# Mutating a minibinder against the putative mRNA interferase YoeB

The target is the putative mRNA interferase YoeB from *Ferruginivarius sediminum*.

Target sequence: MRRVEFSSVARRQLARVAKKRPELLSAVFESVADLRLDPFGGLNKPEPLRGSYQGYWSIRLNKKDRLVYTVADDSILVYSVEGHYNDH

Starting binder sequence: MVEEILEEMKKVNSPEEVIDKMVDFAVKEAGEGDVKKAYETLYIFFKAFKGYFPEKDQKIIEEYLEKLEKALEKKDEKELKKLMLELLKKLPN

The two are predicted to dock like this:
């Protein structure tokens, strides 16, 4: 299984979130476990992004927030866990 | 990991820095696929470093530590998660 790594942006988002929105922290922990099993089709229904974000994937954490990541051979890199992605 | 935590915490001087470090270590555990250990790491930090928090927050932390320890003894992962989220919500921003 791939290990999951977090960008400095994602880590700063999570530190801020732990105090104000701990449900999002919990959602990230659990979503990461599912991504390790299947980053392309798991329980979180990952979707590939298009256009200028081609090569990136996202999963929905809640109504407002997406977890955005890329998949390599041995790892998954999470770029952000907070905010809305709007490239349609 | 305990030795690494203790070394990193020598530089810490505020409750915000405690939160930053506990999340950093917990995220590494979740990234290795051990979500249970991610929550246990948060517990370890609150237990070891509650003294960095204001006195009224320490009282809240102590109350929750008793409940968290019981959940750990029973290996009740759902209760551990629930209690940890409640504690985080009760601490002031």
């Amino acid at each position: 299984m791939r290990r999951v790594e977090f960008s400095s942006v994602a880590r700063r988002q999570l530190a801020r979130v732990a105090k104000k929105r701990p449900e999002l922290l919990s959602a990230v922990f659990e979503s990461v476990a599912d991504l390790r099993l299947d980053p392309f089709g798991g329980l979180n229904k990952p979707e590939p992004l298009r256009g200028s974000y081609q090569g990136y994937w996202s999963i929905r954490l809640n109504k407002k927030d997406r977890l955005v990541y890329t998949v390599a051979d041995d790892s998954i890199l999470v770029y952000s866990v907070e905010g809305h992605y709007n490239d349609h | 990991m305990v030795e690494e935590i203790l070394e990193e915490m020598k530089k810490v001087n505020s409750p915000e820095e405690v939160i930053d470090k506990m999340v950093d270590f917990a995220v590494k555990e979740a990234g290795e696929g051990d979500v249970k250990k991610a929550y246990e790491t948060l517990y370890i930090f609150f237990k070891a470093f509650k003294g960095y928090f204001p006195e009224k927050d320490q009282k809240i932390i102590e109350e929750y530590l008793e409940k968290l320890e019981k959940a750990l003894e029973k290996k009740d992962e759902k209760e551990l998660k629930k209690l940890m989220l409640e504690l985080l919500k009760k601490l002031p921003n």

All structures and binding effects described here are computed predictions that only experiments could confirm.

## 1. L85F

The first variant makes the mutation L85F in helix 5 of the binder, and predicted affinity falls sharply. L85 rests against the target's P22 and S26, whereas with phenylalanine the binder cannot be placed reliably on the target. A rigid aromatic ring is probably too bulky for this close approach between helices. The starting sequence remains the working design.

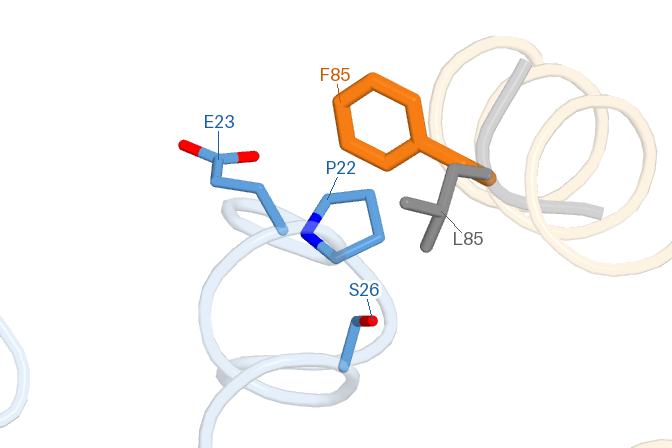
L85F beside target P22, E23 and S26, with the old side chain in gray, the new one in orange and target residues in blue. These views use one predicted model apiece and draw its polar contacts as dashes; the text goes by what most predictions agree on, which may be fewer bonds.

## 2. Y39F

Y39F, in helix 3, leaves predicted affinity essentially unchanged. The tyrosine hydrogen-bonds to target S26 and lies against target F29. Phenylalanine lacks the hydroxyl needed for that bond but touches both residues, and elsewhere binder E16 gains a salt bridge to target K19. The hydroxyl thus appears dispensable, perhaps because the bond barely repays the cost of removing water from its partners. The working design keeps Y39.

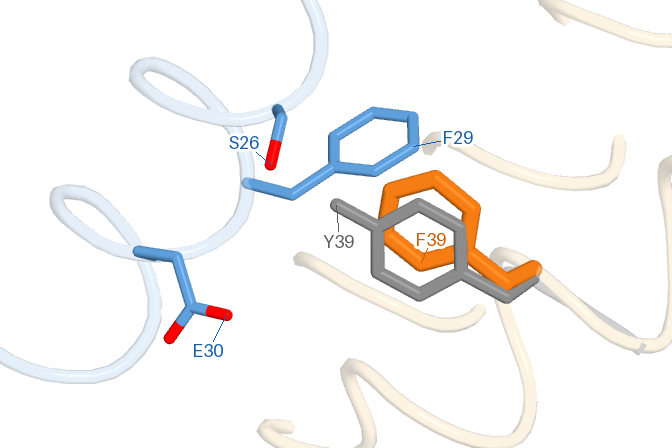
Y39F with target S26, F29 and E30.

## 3. I19T, K81L, L85M and K89E

Together, I19T in helix 2 and K81L, L85M and K89E in helix 5 are predicted to diminish binding greatly. In the working design, I19 contacts target K19, L85 meets target P22 and S26, and K81 and K89 form salt bridges to target E30 and E23, respectively.

The variant has no dependable modelled arrangement, so any explanation rests on chemistry. Both positive partners of the target glutamates are removed, and K89E puts a like charge near E23. That is a plausible cause, although the four effects cannot be separated. None of the mutations is kept.

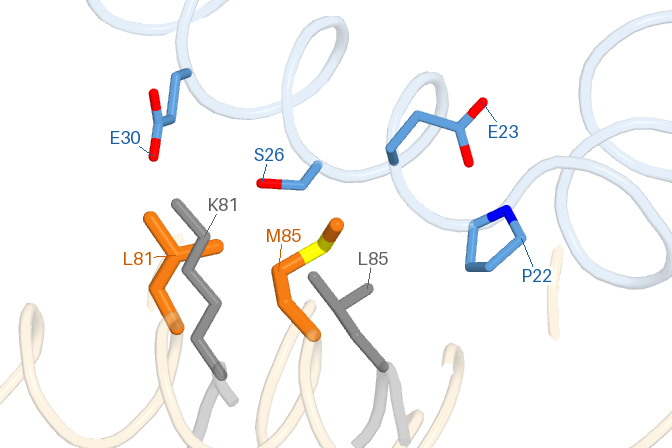
L85M and K81L with target P22, E23, S26 and E30.

## 4. I19L, D24E, A38I and K89R

With I19L, D24E, A38I and K89R, predicted affinity falls steeply. Beforehand, binder I19 touches target K19, D24 pairs with target R11, A38 sits against target F29, and K89 pairs with target E23. Afterward, the binder's position is too uncertain to assign contacts. Three of the mutations are conservative, while A38I adds considerable bulk next to the target's ring, making crowding a reasonable but unproven suspect. The variant is set aside.

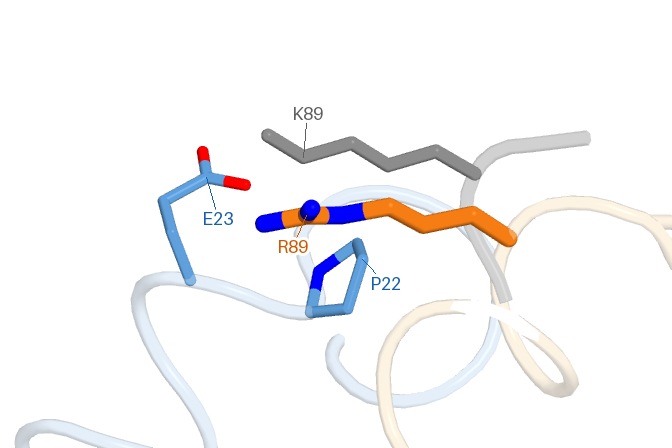
K89R with target P22 and E23.

## 5. V23T, A26V, Y39F and L42I

This variant combines V23T and A26V in helix 2 with Y39F and L42I in helix 3, and its predicted affinity falls far below that of the working design. V23 normally contacts target L14 and A15. Binder A26 and Y39 lie against target F29, which L42 only grazes.

No trustworthy complex emerges for the variant. Since Y39F alone is neutral, the loss probably involves the other mutations. Threonine would bring a hydroxyl to a nonpolar patch, and two new β-branched side chains might fit poorly around F29. The working design stays as it is.

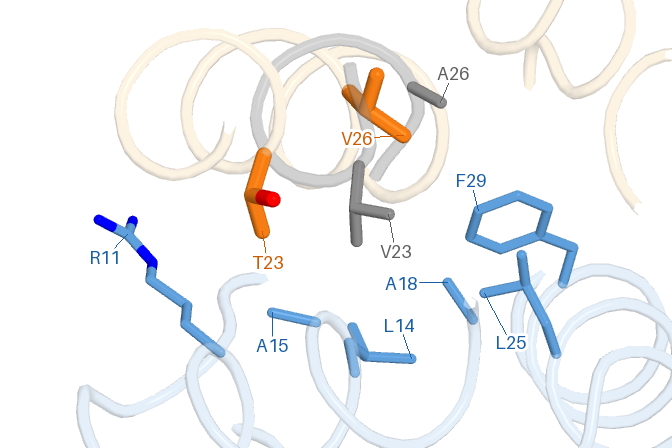
V23T and A26V with target R11, L14, A15, A18, L25 and F29.

## 6. V35W, K89M and L91D

V35W, K89M and L91D are predicted to diminish binding severely. V35, in helix 3, fits against target F29 and E30, and K89 contacts target P22 and E23. The loop residue L91 has no consistent partner on the target. The variant's placement is unresolved, but each mutation carries a risk: tryptophan may be too large, methionine cannot form the salt bridge to E23, and aspartate may disturb the binder's own packing. All three are discarded.

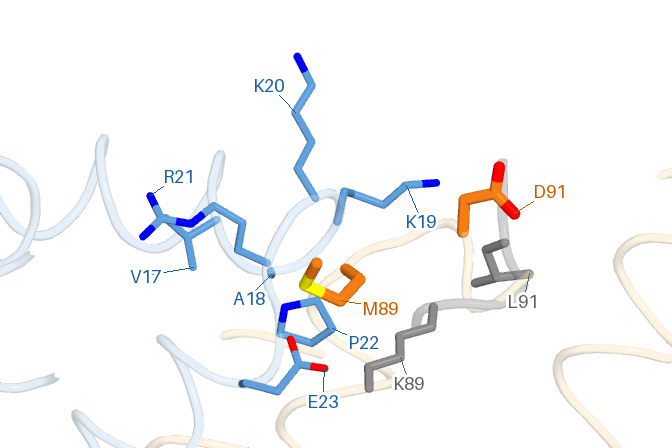
K89M and L91D, with the variant laid onto the earlier design's pose, near target residues V17 through E23.

## 7. V27I, L42M and L85I

With V27I, L42M and L85I, predicted affinity rises sharply. In helix 2, V27 contacts target F6, whereas the larger I27 also reaches target R11 and L14. In helix 3, the flexible M42 settles against target F29, which leucine only brushes. In helix 5, I85 retains the contacts with target P22 and S26 and adds E23.

Each mutation preserves hydrophobic character while adjusting shape, so a closer fit is the likely explanation, though no single one can take the credit. This variant becomes the working design.

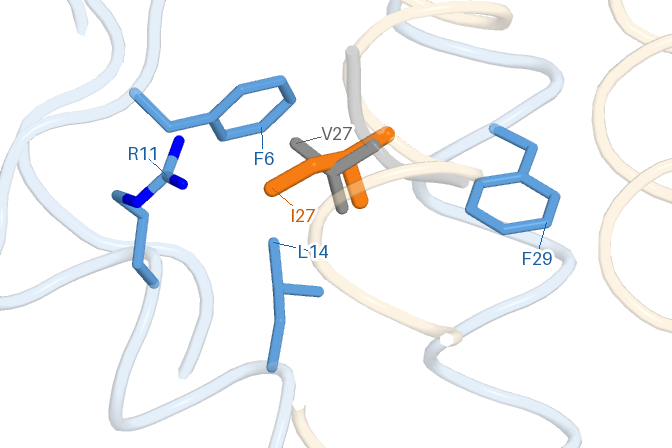
V27I with target F6, R11, L14 and F29.

## 8. E16D

E16D, in helix 2, is predicted to boost binding. The glutamate makes only glancing contact with target K19, while aspartate sits against it. Aspartate has the same charge on a shorter, less mobile side chain, which may hold it near the lysine at a smaller cost in flexibility. Because the mutation is made alone, the gain can be assigned to it, and D16 joins the working design.

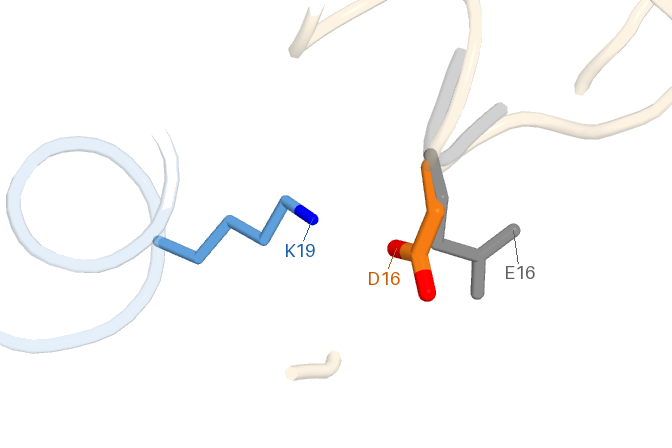
E16D with target K19.

## 9. D20Q, G31Q, K89N and N93W

When D20Q, G31Q, K89N and N93W are introduced, predicted affinity falls. Q20 gives up a salt bridge to target K19 for a hydrogen bond to the backbone of target R11 and contact with A15. Q31 still hydrogen-bonds to target V4 and also reaches R36, but the backbone-to-backbone bond made by glycine is gone. N89 loses the salt bridge to target E23, while W93 stays beside target K19 and K20.

Elsewhere, binder D16 and E32 gain salt bridges and I27 loses touch with target R11. The new interactions apparently do not make up for the old ones, and the variant is dropped.

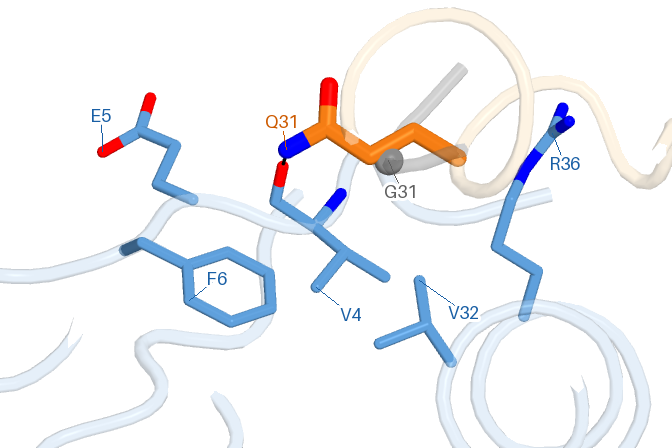
G31Q with target V4, E5, F6, V32 and R36.

## 10. Y39F

Y39F, now made in the updated working design, again has no appreciable effect on predicted affinity. The ring touches target S26 and F29 without the hydrogen bond. Other contacts shift in both directions: for example, binder D24 gains a salt bridge to target R11, while K89 loses its bridge to target E23 and G31 its bond to target V4. These changes may offset one another. Y39 is retained.

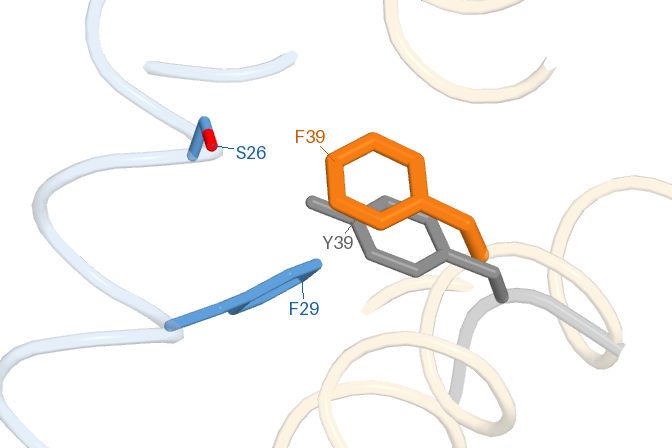
Y39F with target S26 and F29.

## 11. Y39L, L88M and K89L

The combination of Y39L, L88M and K89L brings a large fall in predicted affinity. Unlike phenylalanine, leucine at position 39 makes no lasting contact with the target, which suggests that the aromatic ring is what matters there. L89 still touches target P22 but cannot pair with E23. M88 adds contact with target A18, evidently too little to compensate. None of these mutations is carried forward.

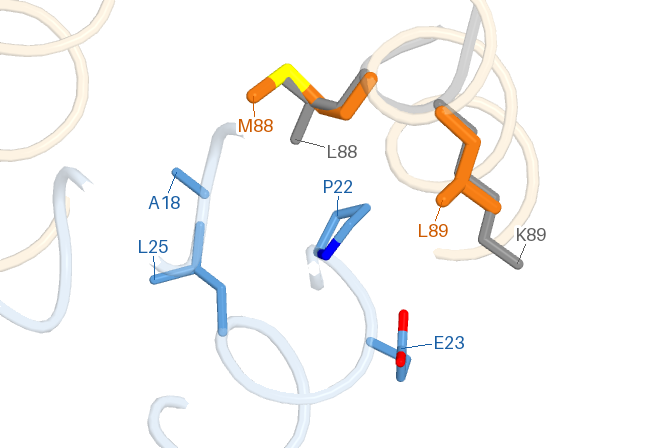
L88M and K89L with target A18, P22, E23 and L25.

## 12. D16P, V23R, I27V and V35A

D16P, V23R, I27V and V35A are predicted to diminish binding drastically. In the working design, these positions contact target K19, the patch around target F6 and L14, and target F29. The variant is modelled in a different orientation, in which none of the four holds a contact. A long, charged arginine probably cannot occupy valine's place against target L14 and A15. The smaller V27 and A35 also offer less surface, and proline may distort helix 2. The working design is unchanged.

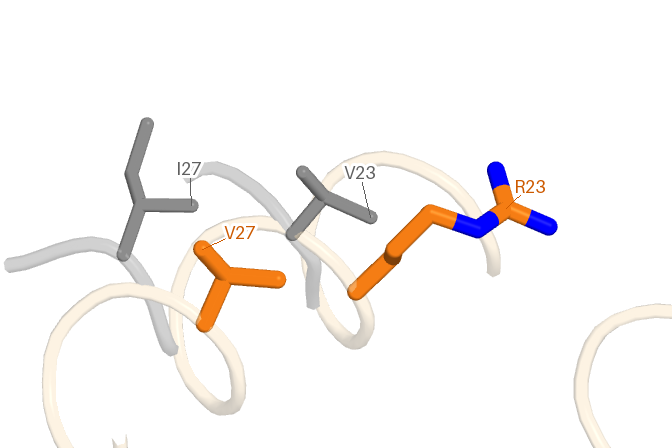
I27V and V23R, with the old binder laid onto the new pose and no target residue close enough to draw.

## 13. M9R, V35I, K89R and N93V

M9R, V35I, K89R and N93V together raise predicted affinity. R9, in helix 1, makes no persistent target contact. I35 keeps the contact with target F29, and R89 preserves both the contact with target P22 and the salt bridge to E23. The terminal V93 still lies against target K19, but loses a hydrogen bond to its backbone and the contact with K20. Binder D16 now forms a salt bridge to K19.

That bridge or a fuller fit at position 35 may help, but the contacts do not single out a cause. K89R also appears in variant 4, a reminder that a group's outcome does not settle the value of each member. All four mutations enter the working design.

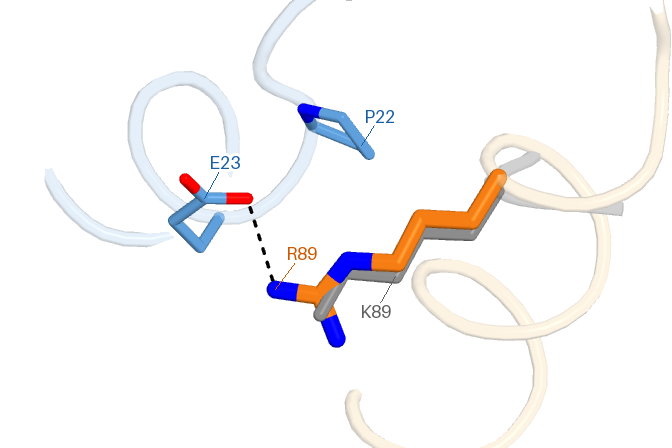
K89R with target P22 and E23.

## 14. E8F

With E8F in helix 1, predicted affinity falls. Neither side chain has a regular partner on the target, so the contacts do not explain the result. An indirect effect on the binder's fold or charge is possible. E8 is kept.

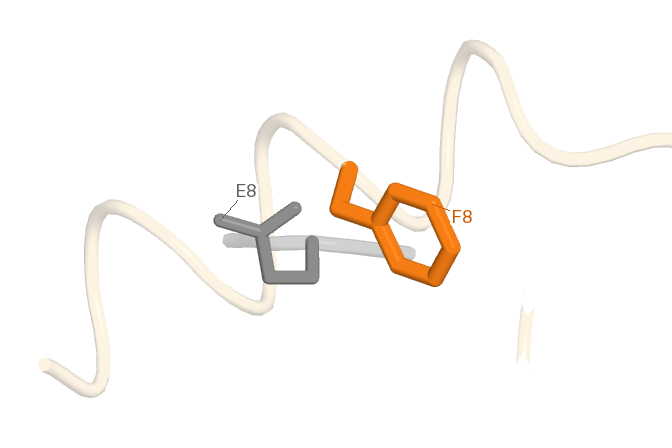
E8F, with no target residue close enough to draw.

## 15. G31P

G31P, in helix 2, is predicted to diminish binding greatly. G31 makes a backbone-to-backbone hydrogen bond with V4 in a target strand. Proline, which has no amide hydrogen, loses that bond, although it touches target V4 and V32 and its backbone bonds to R36. Binder E32 also gains a salt bridge to R36.

The V4 bond disappears in variant 10 without a net penalty, so its loss may be only part of the cause. Proline's rigid ring probably also restricts a backbone that needs glycine's freedom. The working design keeps G31.

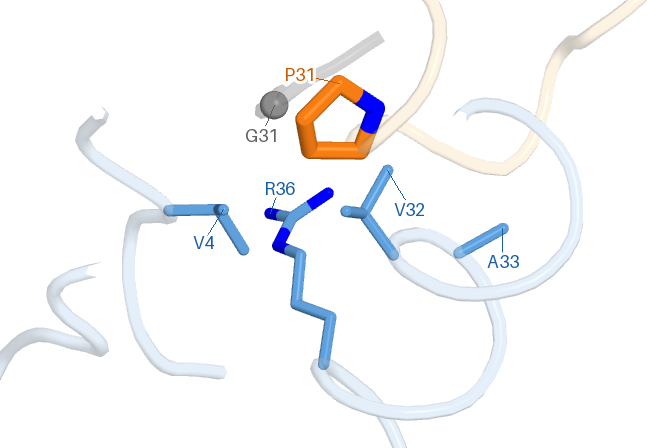
G31P with target V4, V32, A33 and R36.

## 16. L83S

After L83S, predicted affinity holds about level. Although this position lies in helix 5 between the interface residues K81 and I85, neither leucine nor serine engages the target, consistent with a side chain that faces elsewhere. The mutation is not adopted.

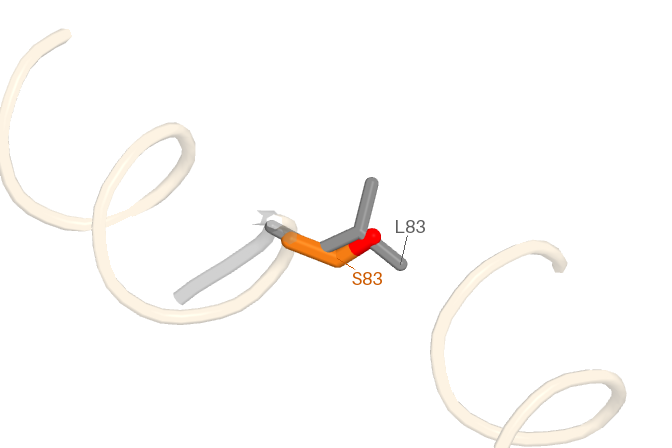
L83S, with no target residue close enough to draw.

## The resulting design

Variant 13 is the best design overall, with predicted affinity far above that of the start and a confidently modelled interface. It carries M9R, E16D, V27I, V35I, L42M, L85I, K89R and N93V.

Final binder sequence: MVEEILEERKKVNSPDEVIDKMVDFAIKEAGEGDIKKAYETMYIFFKAFKGYFPEKDQKIIEEYLEKLEKALEKKDEKELKKLMIELLRKLPV

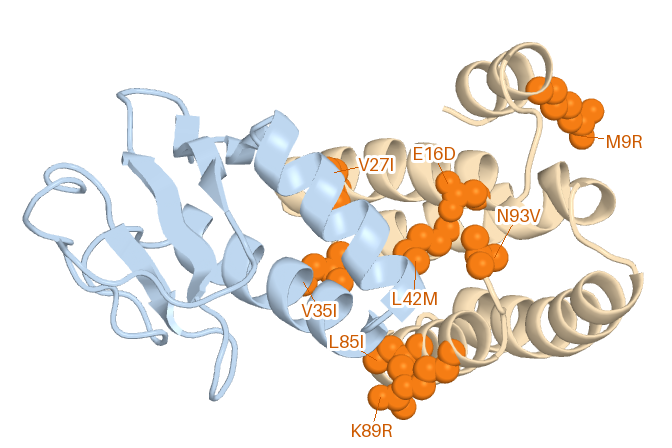
The final complex, with the target in pale blue, the binder in pale orange and the side chains that differ from the start as orange spheres.

## What the target wants from a binder

The predictions favor closely fitted hydrophobic side chains on three target patches. Target F29 is surrounded by small alanines at binder positions 30 and 38, isoleucine at 35, methionine at 42 and an aromatic ring at 39, either tyrosine or phenylalanine. The patch formed by target F6, R11, L14 and A15 takes binder V23 and I27. Target P22 takes the aliphatic binder residues I85 and L88.

Around these patches, the predictions favor complementary charges: aspartates at binder positions 16 and 20 for target K19, lysine at 81 for target E30, and arginine or lysine at 89 for target E23. Glycine at 31 suits the backbone contact with target V4.

The clearest mutations to avoid, each tested alone, are L85F, G31P and, less severely, E8F. Combined variants also argue, less directly, against much greater bulk near target F29, polar or charged residues at binder position 23, a nonaromatic residue at 39, and removing the positive charges at 81 and 89.